# Substitutions in a minibinder against Mesorhizobium Msr8512

Target, the Msr8512 protein from Mesorhizobium: MTDSMLPILRQLHDADGDRARADILLRMPDAVVMTFHPVIDAACHRAGFEAGANFLAVRVSLSLAVRDGKGQPPAELAIVAEQFRIGMAEFSAGAS

Starting minibinder: MSKEEVKKKYGSLSEFIKYAKDVLDSDPSFKEVLRLLLVAIVFKPMIDDDDDGDEEEEKELKKLLKKILKKLFKFRDKFIEKHKKEKNN

Backbone model:
């Protein structure tokens, strides 16, 4: 077996349309996002999917934020991340 | 960013608040507004310790955070609005 890219990154690169890209972004494991966010960001920009790049930036920021003494992320950032996740999920599902 | 990095780049809470107000009034990009949020989060615990902090600065930071969140949600709203207008494309 030759070396290959992670399947989910290949799927993002080959995605047909922003709804497919949104679905793939939502399904990405945190480990993949944190390891490969520059590649994911580039893919969003190449496709002109600014909302995807913004979603990614918020998701990366949430993962990097220092948690409090109860293990919770900063409340303001968590709220922003949830609202962007909801918007992305509605977009990927085609809700109108 | 660590507390040390934030203080090196933005100075005091008072200096950061002045800088952030200028950024928010200058038609900021999404990345600029998100950065302001991340920096503000670093400063916020210094106030929440219920210490002898500056009450005026605490009030100003809370106002700044609300303004930052409002701006971020406008970017989200623009995405939703653009999608509705383009649903036949």
């Amino acid at each position: 077996m030759t070396d290959s890219m992670l399947p989910i990154l290949r799927q993002l690169h080959d995605a047909d349309g922003d709804r497919a890209r949104a679905d793939i972004l939502l399904r990405m494991p945190d480990a993949v996002v944190m390891t490969f966010h520059p590649v994911i960001d580039a893919a969003c920009h190449r496709a002109g999917f600014e909302a995807g790049a913004n979603f990614l930036a918020v998701r990366v920021s949430l993962s990097l934020a220092v948690r409090d003494g109860k293990g919770q992320p900063p409340a303001e950032l968590a709220i922003v991340a949830e609202q962007f996740r909801i918007g992305m999920a509605e977009f990927s599902a085609g809700a109108s | 960013m660590s507390k040390e990095e934030v203080k090196k780049k933005y100075g005091s809470l008072s200096e950061f608040i002045k800088y952030a107000k200028d950024v928010l009034d200058s038609d900021p990009s999404f990345k600029e507004v998100l950065r302001l949020l991340l920096v503000a989060i670093v400063f916020k615990p210094m106030i929440d310790d219920d210490d002898d902090g500056d009450e005026e600065e605490e009030k100003e930071l809370k106002k700044l955070l609300k303004k930052i969140l409002k701006k971020l949600f406008k970017f989200r709203d623009k995405f939703i609005e653009k999608h509705k207008k383009e649903k036949n494309n």

Every structure and binding outcome here came from prediction, and none was measured.

1. With p.Phe30Leu/p.Leu34Ala in the binder, predicted engagement with the target was severely impaired. In binder helix 3, Phe30 had rested against target Asn54, Val58 and Phe84, and Leu34 against target Ala57. The candidate yielded no reliable bound structure. Shrinking both side chains probably removed too much hydrophobic surface, and the starting design remained the baseline.

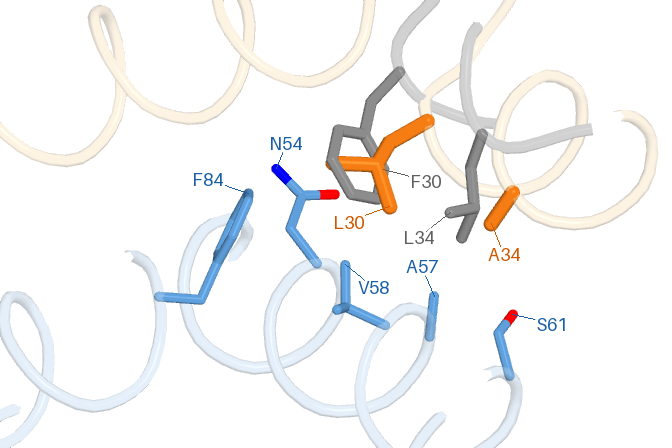
Binder p.Phe30Leu/p.Leu34Ala, with old side chains gray, new ones orange, and target residues including Asn54, Ala57 and Phe84 blue. Only one of the repeated predictions is pictured each time, with dashes for its possible hydrogen bonds; the text follows the consensus of the predictions, so the two can differ.

2. In a word, the prediction for p.Arg35Thr/p.Leu69Val/p.Ile80Phe was better. In binder helix 4, Ile80 had lacked a stable contact, whereas Phe80 reached target Ala51, Phe84, Gly87, Met88 and Phe91, a nonpolar patch suited to a ring. Val69 kept target Glu76 and added Val80, while position 35 stayed off the interface. The broader packing plausibly helped, though no substitution was tested alone. All three entered the baseline.

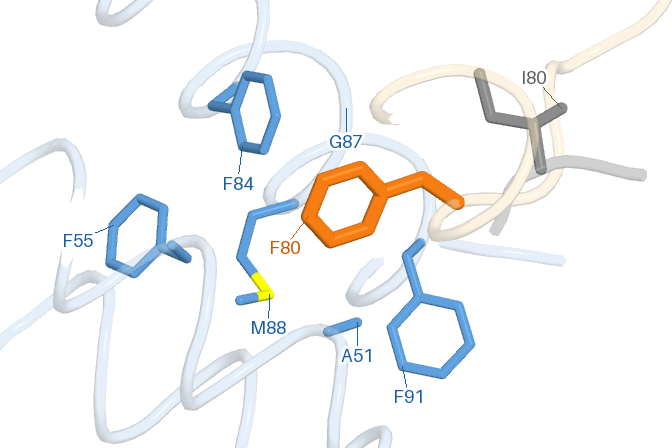
Binder p.Ile80Phe with target Ala51, Phe84, Gly87, Met88 and Phe91.

3. It seemed that p.Leu37Arg/p.Phe79Met/p.Glu81Leu left predicted affinity far lower, and the baseline stood. Binder Leu37 had touched target Leu77, Phe79 had covered target Glu50, Ala51, Asn54 and Phe84, and Glu81 had no lasting partner. No dependable complex emerged, so a charge at a hydrophobic contact and the loss of a ring were only possible causes.

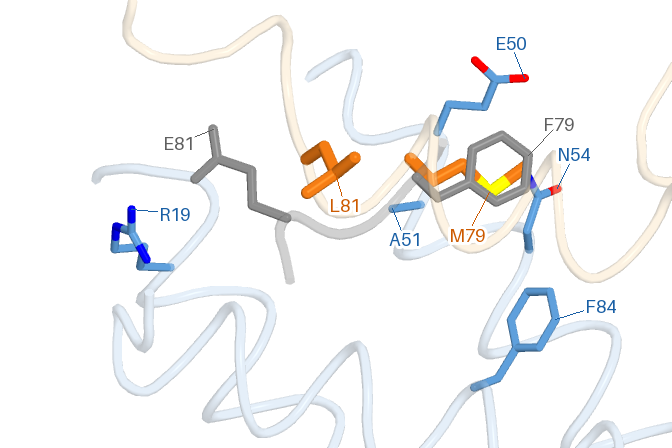
Binder p.Phe79Met/p.Glu81Leu with target Glu50, Ala51, Asn54 and Phe84.

4. The annotation for p.Pro45Gln/p.Arg76Lys read: predicted to be a better binder. Arg76 had formed a salt bridge with target Glu90 and a hydrogen bond to the backbone of target Gln83. Lys76 lacked that bridge but hydrogen-bonded to target Gln83 and still lay against it and Phe84. Gln45 grazed target Val66 and Pro74, where proline had made no stable contact. These contacts hardly explained the gain; removing proline may have steadied helix 3. Both substitutions joined the baseline.

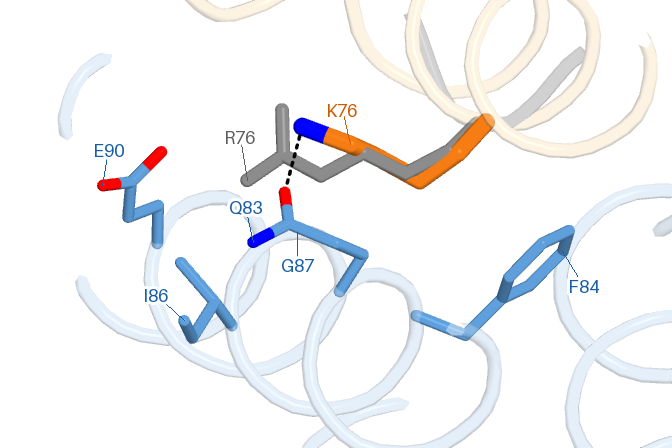
Binder p.Arg76Lys with target Gln83, Phe84 and Glu90.

5. In mutant p.Lys62Glu/p.His83Ser, modelled target binding was preserved. Ser83, in a binder loop, touched target Phe91 as histidine had. Position 62, previously free of the target, now placed a negative charge near target Glu76, without an evident net cost. A tie did not replace the baseline.

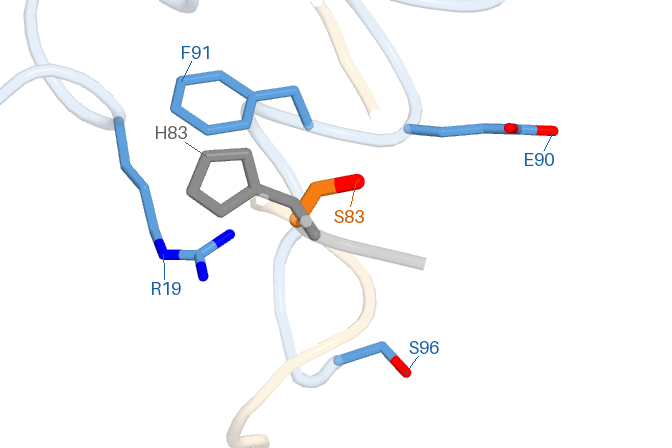
Binder p.His83Ser with target Glu90, Phe91 and Ser96.

6. When the binder took on p.Gln45Ala/p.Lys84Tyr, its expected engagement was preserved. Ala45 gave up glutamine's faint contact with target Val66 and Pro74, suggesting that it had contributed little. Loop position 84 engaged the target with neither side chain. The baseline was kept.

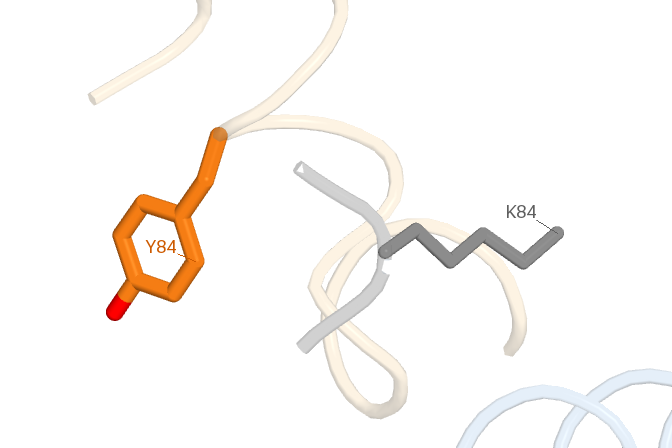
Binder p.Lys84Tyr, with the old binder overlaid on the new pose and no target residue near enough to draw.

7. Summed up briefly, the forecast for p.Ile41Tyr/p.Val69Asn/p.Phe79Met was much worse. Tyr41 kept target Pro74 but lost Leu77, polar Asn69 only skimmed target Glu76 and Val80, and Met79 lost target Glu50 and Asn54. The salt bridge from binder Lys44 to target Glu76 also vanished. Packing apparently loosened along both helices, and the baseline held.

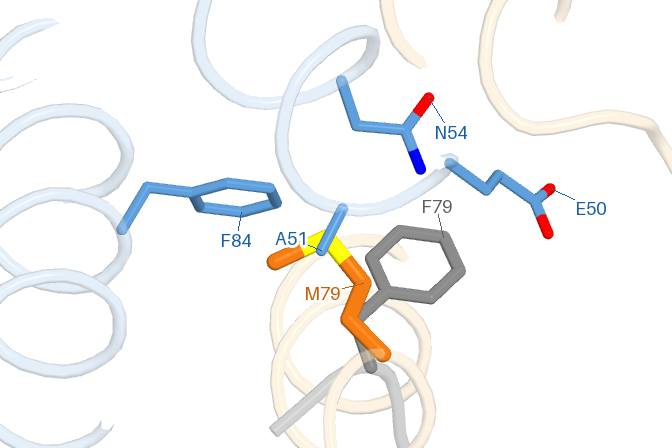
Binder p.Phe79Met with target Glu50, Ala51, Asn54 and Phe84.

8. The substitutions p.Lys76Arg/p.His83Asp/p.Glu86Asn appeared to leave computed affinity where it was. Arg76 still leaned on target Gln83 and Phe84, though without the hydrogen bond. Asp83 lost target Phe91, and position 86 remained out of contact. Neither lost interaction therefore looked essential. The baseline was unchanged.

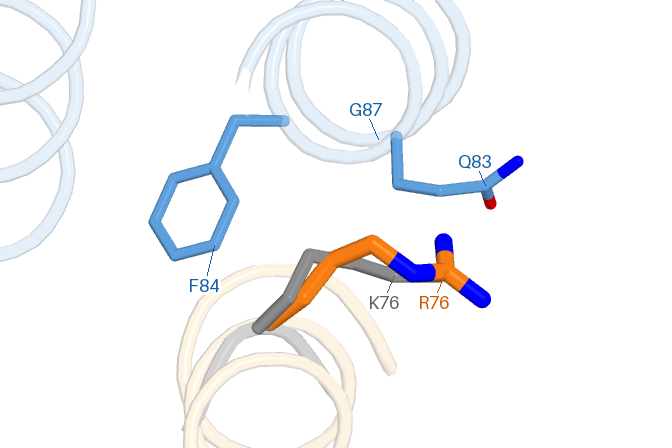
Binder p.Lys76Arg with target Gln83, Phe84 and Gly87.

9. Candidate p.Lys21Arg/p.Gln45Arg was annotated as a predicted neutral change. Arg45 settled against target Val66, which glutamine had merely brushed, while position 21 in binder helix 2 stayed away from the interface. Firmer contact with target Val66 brought no evident benefit, and the baseline remained.

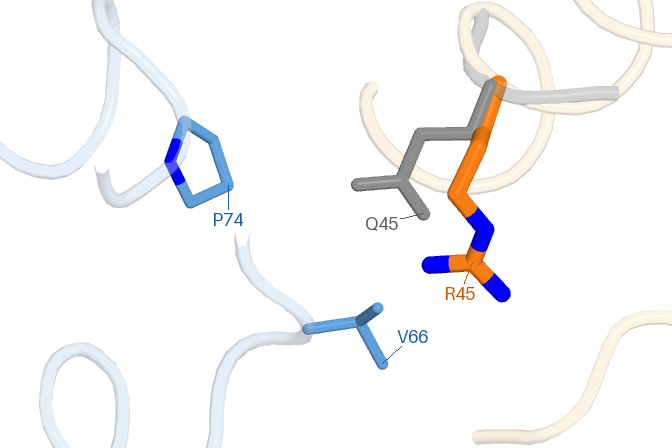
Binder p.Gln45Arg with target Val66 and Pro74.

10. Mutant p.Val69Ile/p.His83Glu preserved predicted binding without displacing the baseline. Isoleucine, branched and nonpolar like valine, met the same target residues, Glu76 and Val80. Glu83 lost target Phe91, again suggesting that this loop contact was dispensable.

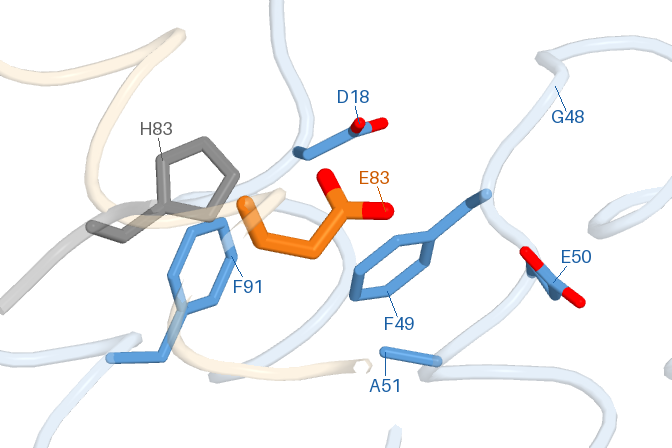
Binder p.His83Glu with target Phe49, Glu50 and Phe91, the old binder overlaid on the new pose.

11. Once the binder carried p.Leu72Met/p.Lys76Arg, modelled engagement stayed about the same. Met72 kept target Val80 and added Phe84. Arg76 recovered its bond to the backbone of target Gln83 and its salt bridge with target Glu90. Elsewhere, binder Leu37 gained target Val80 and binder His83 lost target Phe91. Added contacts did not guarantee improvement, and the baseline stood.

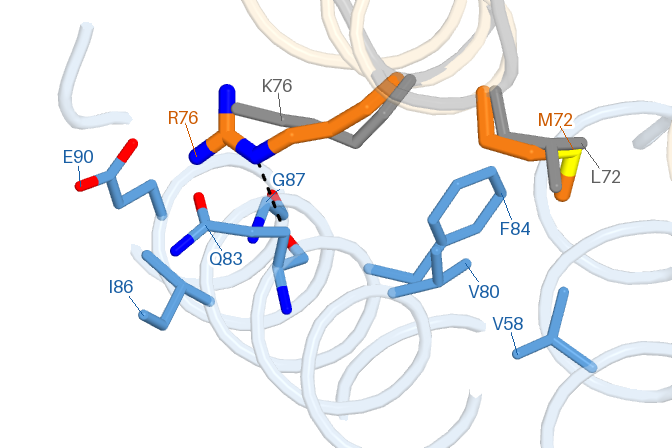
Binder p.Leu72Met/p.Lys76Arg with target Val80, Gln83, Phe84 and Glu90.

12. For p.Lys31Met/p.Lys84Arg, the one-word prediction was neutral. Neither lysine had held a steady target contact. Met31 in helix 3 just reached target Ala57, probably too lightly to matter, and Arg84 found no partner. Neither was carried forward.

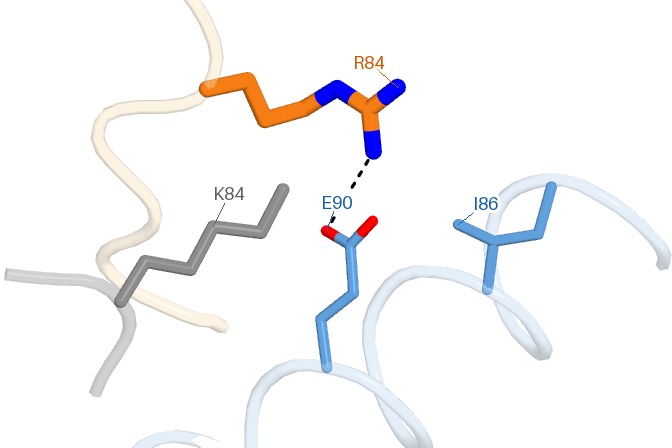
Binder p.Lys84Arg with target Ile86 and Glu90, the old binder overlaid on the new pose.

13. It appeared that p.Leu72Glu/p.Phe79Trp left predicted affinity lower. Glu72 still touched target Val80, setting a charge against a nonpolar side chain. The larger Trp79 kept target Ala51 but exchanged Glu50, Asn54 and Phe84 for Phe91, while binder Phe80 lost target Ala51. Either the charge or the bulk could have been responsible. The baseline was retained.

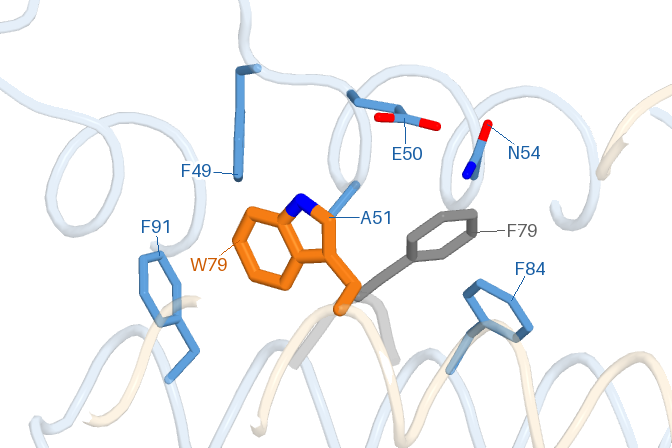
Binder p.Phe79Trp with target Glu50, Ala51, Asn54, Phe84 and Phe91.

14. The note on p.Leu34Phe/p.Leu72Phe/p.Phe79Leu read: expected to be a far worse binder. Phe34 spread from target Ala57 to Val58, Ser61 and Leu77, Phe72 added target Phe84, and Leu79 kept the old ring's partners. However, binder Leu38 lost target Ser61 and Leu77, and binder Val69 lost target Val80. The new rings may have crowded out their neighbors. The baseline held.

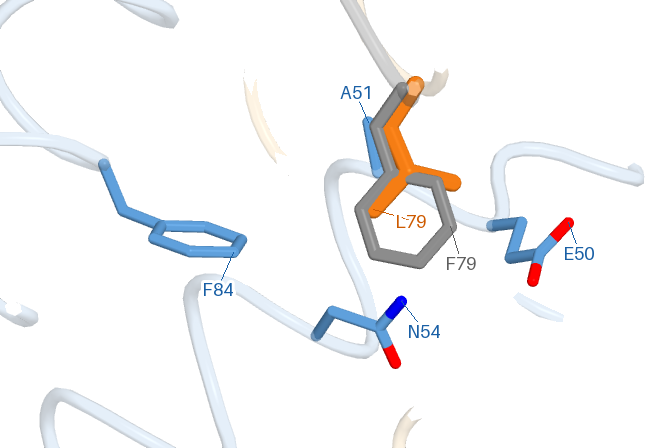
Binder p.Phe79Leu with target Glu50, Ala51, Asn54 and Phe84.

15. In mutant p.Phe80Ile/p.Lys85Arg, computed binding was preserved. Ile80 kept target Gly87 but lost Ala51, Met88 and Phe91, binder Phe79 lost target Phe84, and position 85 stayed out of contact. The contacts did not explain the tie, which cautioned against crediting Phe80 alone for candidate 2. The baseline kept its phenylalanine.

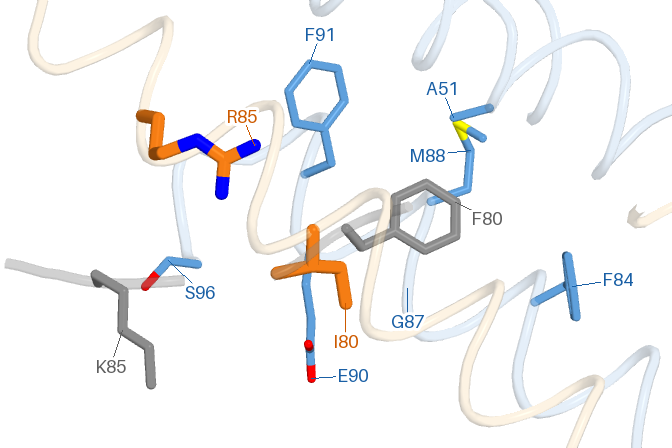
Binder p.Phe80Ile/p.Lys85Arg with target Ala51, Gly87, Met88 and Phe91.

16. When the binder took on p.Leu37Lys/p.Leu65Lys/p.Phe80Val, predicted engagement was greatly impaired. Leu37 had contacted target Leu77, and Leu65 target Glu76. Both lysines formed salt bridges with that glutamate, while binder Lys44 lost its own. Val80 retained only a glancing touch on target Gly87. The new charge pairs apparently could not replace nonpolar packing, and the baseline stayed.

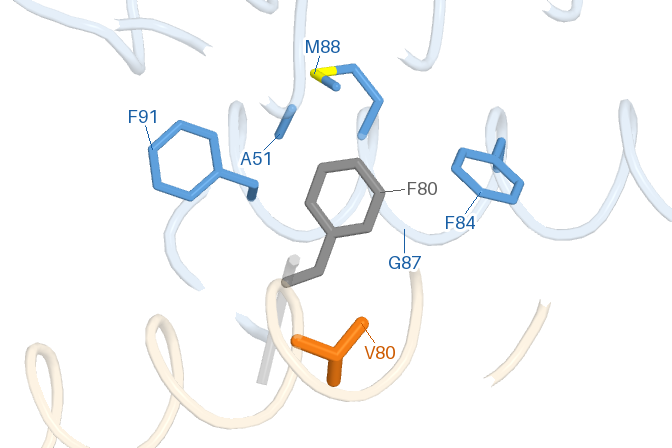
Binder p.Phe80Val with target Ala51, Gly87, Met88 and Phe91.

17. Put in a word, the prediction for p.Val69Leu/p.Phe80Lys/p.His83Leu was worse. Leu69 lost target Val80, Lys80 left the patch around target Met88, and Leu83 moved from target Phe91 to Gly94. Binder Phe79 shifted toward target Gly87 and Met88, abandoning Glu50, Asn54 and Phe84. Lysine probably suited that nonpolar patch poorly, although its effect was not isolated. The baseline was unchanged.

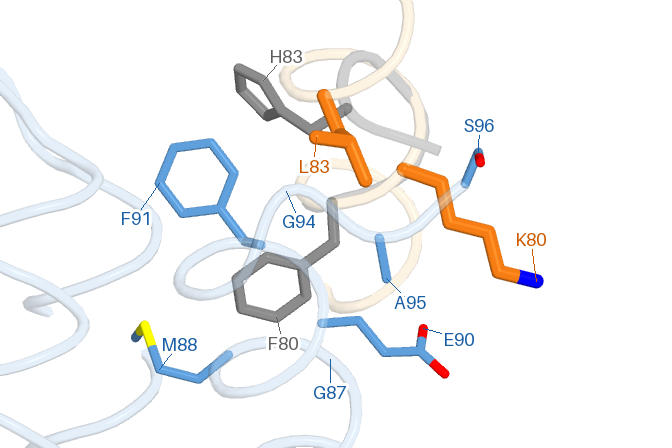
Binder p.Phe80Lys/p.His83Leu with target Gly87, Met88, Phe91 and Gly94.

18. Candidate p.Leu38Phe/p.Ile41Leu/p.Phe73Tyr seemed to leave modelled affinity lower. Phe38 traded target Leu77 for Leu64 and Ala65, and Leu41 traded it for target Glu76. Tyr73 kept target Ile79, Val80 and Gln83, but binder Lys76 lost its hydrogen bond and binder Leu65 lost target Glu76. Reduced coverage of target Leu77 was one plausible cause. The baseline remained.

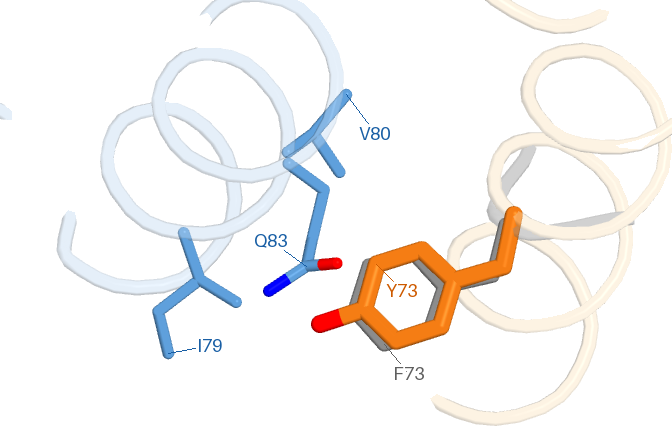
Binder p.Phe73Tyr with target Ile79, Val80 and Gln83.

19. The annotation for p.Leu72Tyr/p.Lys76Glu read: predicted to be a much worse binder. Tyr72 reached target Val58 as well as Val80. Binder Glu76 lost target Gln83, keeping Phe84 and bonding to its backbone. Binder Leu37, Phe73 and Phe79 lost target Leu77, Ile79 and Glu50, respectively. Added bulk or the reversed charge may have disturbed the fit, and neither substitution was kept.

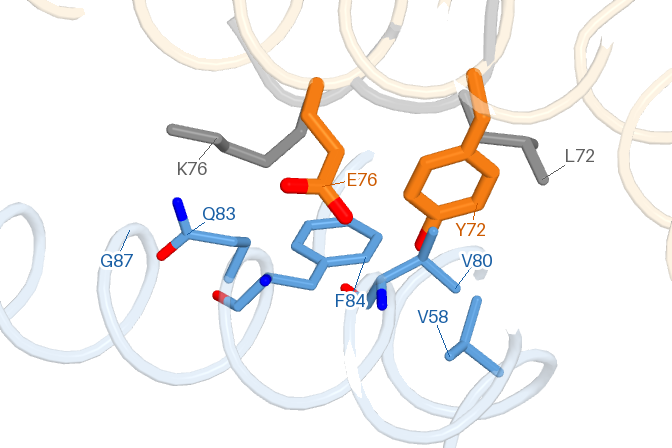
Binder p.Leu72Tyr/p.Lys76Glu with target Val58, Val80, Gln83 and Phe84.

The best design overall was candidate 4, carrying p.Arg35Thr/p.Pro45Gln/p.Leu69Val/p.Arg76Lys/p.Ile80Phe. It was predicted to bind better than the starting design, with a confidently modelled interface.

Final sequence: MSKEEVKKKYGSLSEFIKYAKDVLDSDPSFKEVLTLLLVAIVFKQMIDDDDDGDEEEEKELKKLLKKIVKKLFKFKDKFFEKHKKEKNN

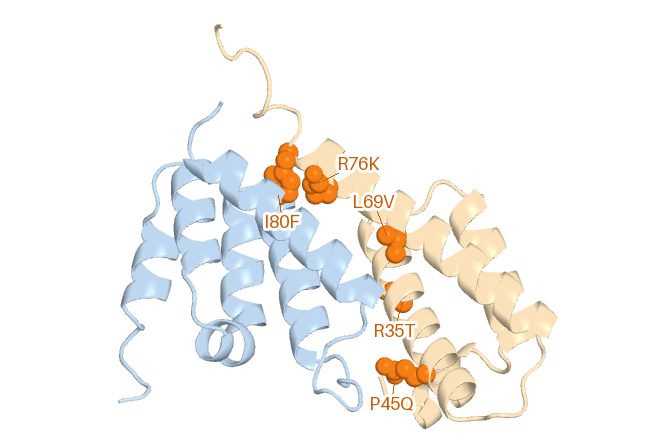
The whole final complex, with the target pale blue, the binder pale orange and side chains that differ from the start as orange spheres.

The predictions favored a closely fitted, mostly nonpolar face on two binder helices. In helix 3, this meant Phe30 against target Asn54, Val58 and Phe84, Leu34 against target Ala57, and aliphatic Leu37, Leu38 and Ile41 around target Leu77, with Lys44 pairing with target Glu76.

In helix 4, they favored valine or isoleucine at 69, leucine or methionine at 72, and Phe73, all around target Val80. Position 76 accepted lysine or arginine beside target Gln83 and Phe84. Position 80 accepted phenylalanine or isoleucine near target Gly87. Phe79 looked worth keeping, since every candidate that replaced it fared worse, though always alongside other substitutions. Position 45 did about equally well with glutamine, alanine or arginine, and loop positions 83 to 86 tolerated varied changes.

The predictions disfavored candidates that put charges at binder positions 37, 65, 72 or 80, an acid at 76, asparagine at 69, or rings at 34, 38, 41 or 72, or that shrank 30 and 34 together. Because substitutions came in groups, each of these preferences remained an inference. Across the candidates, keeping the existing nonpolar packing appeared to matter more than adding contacts.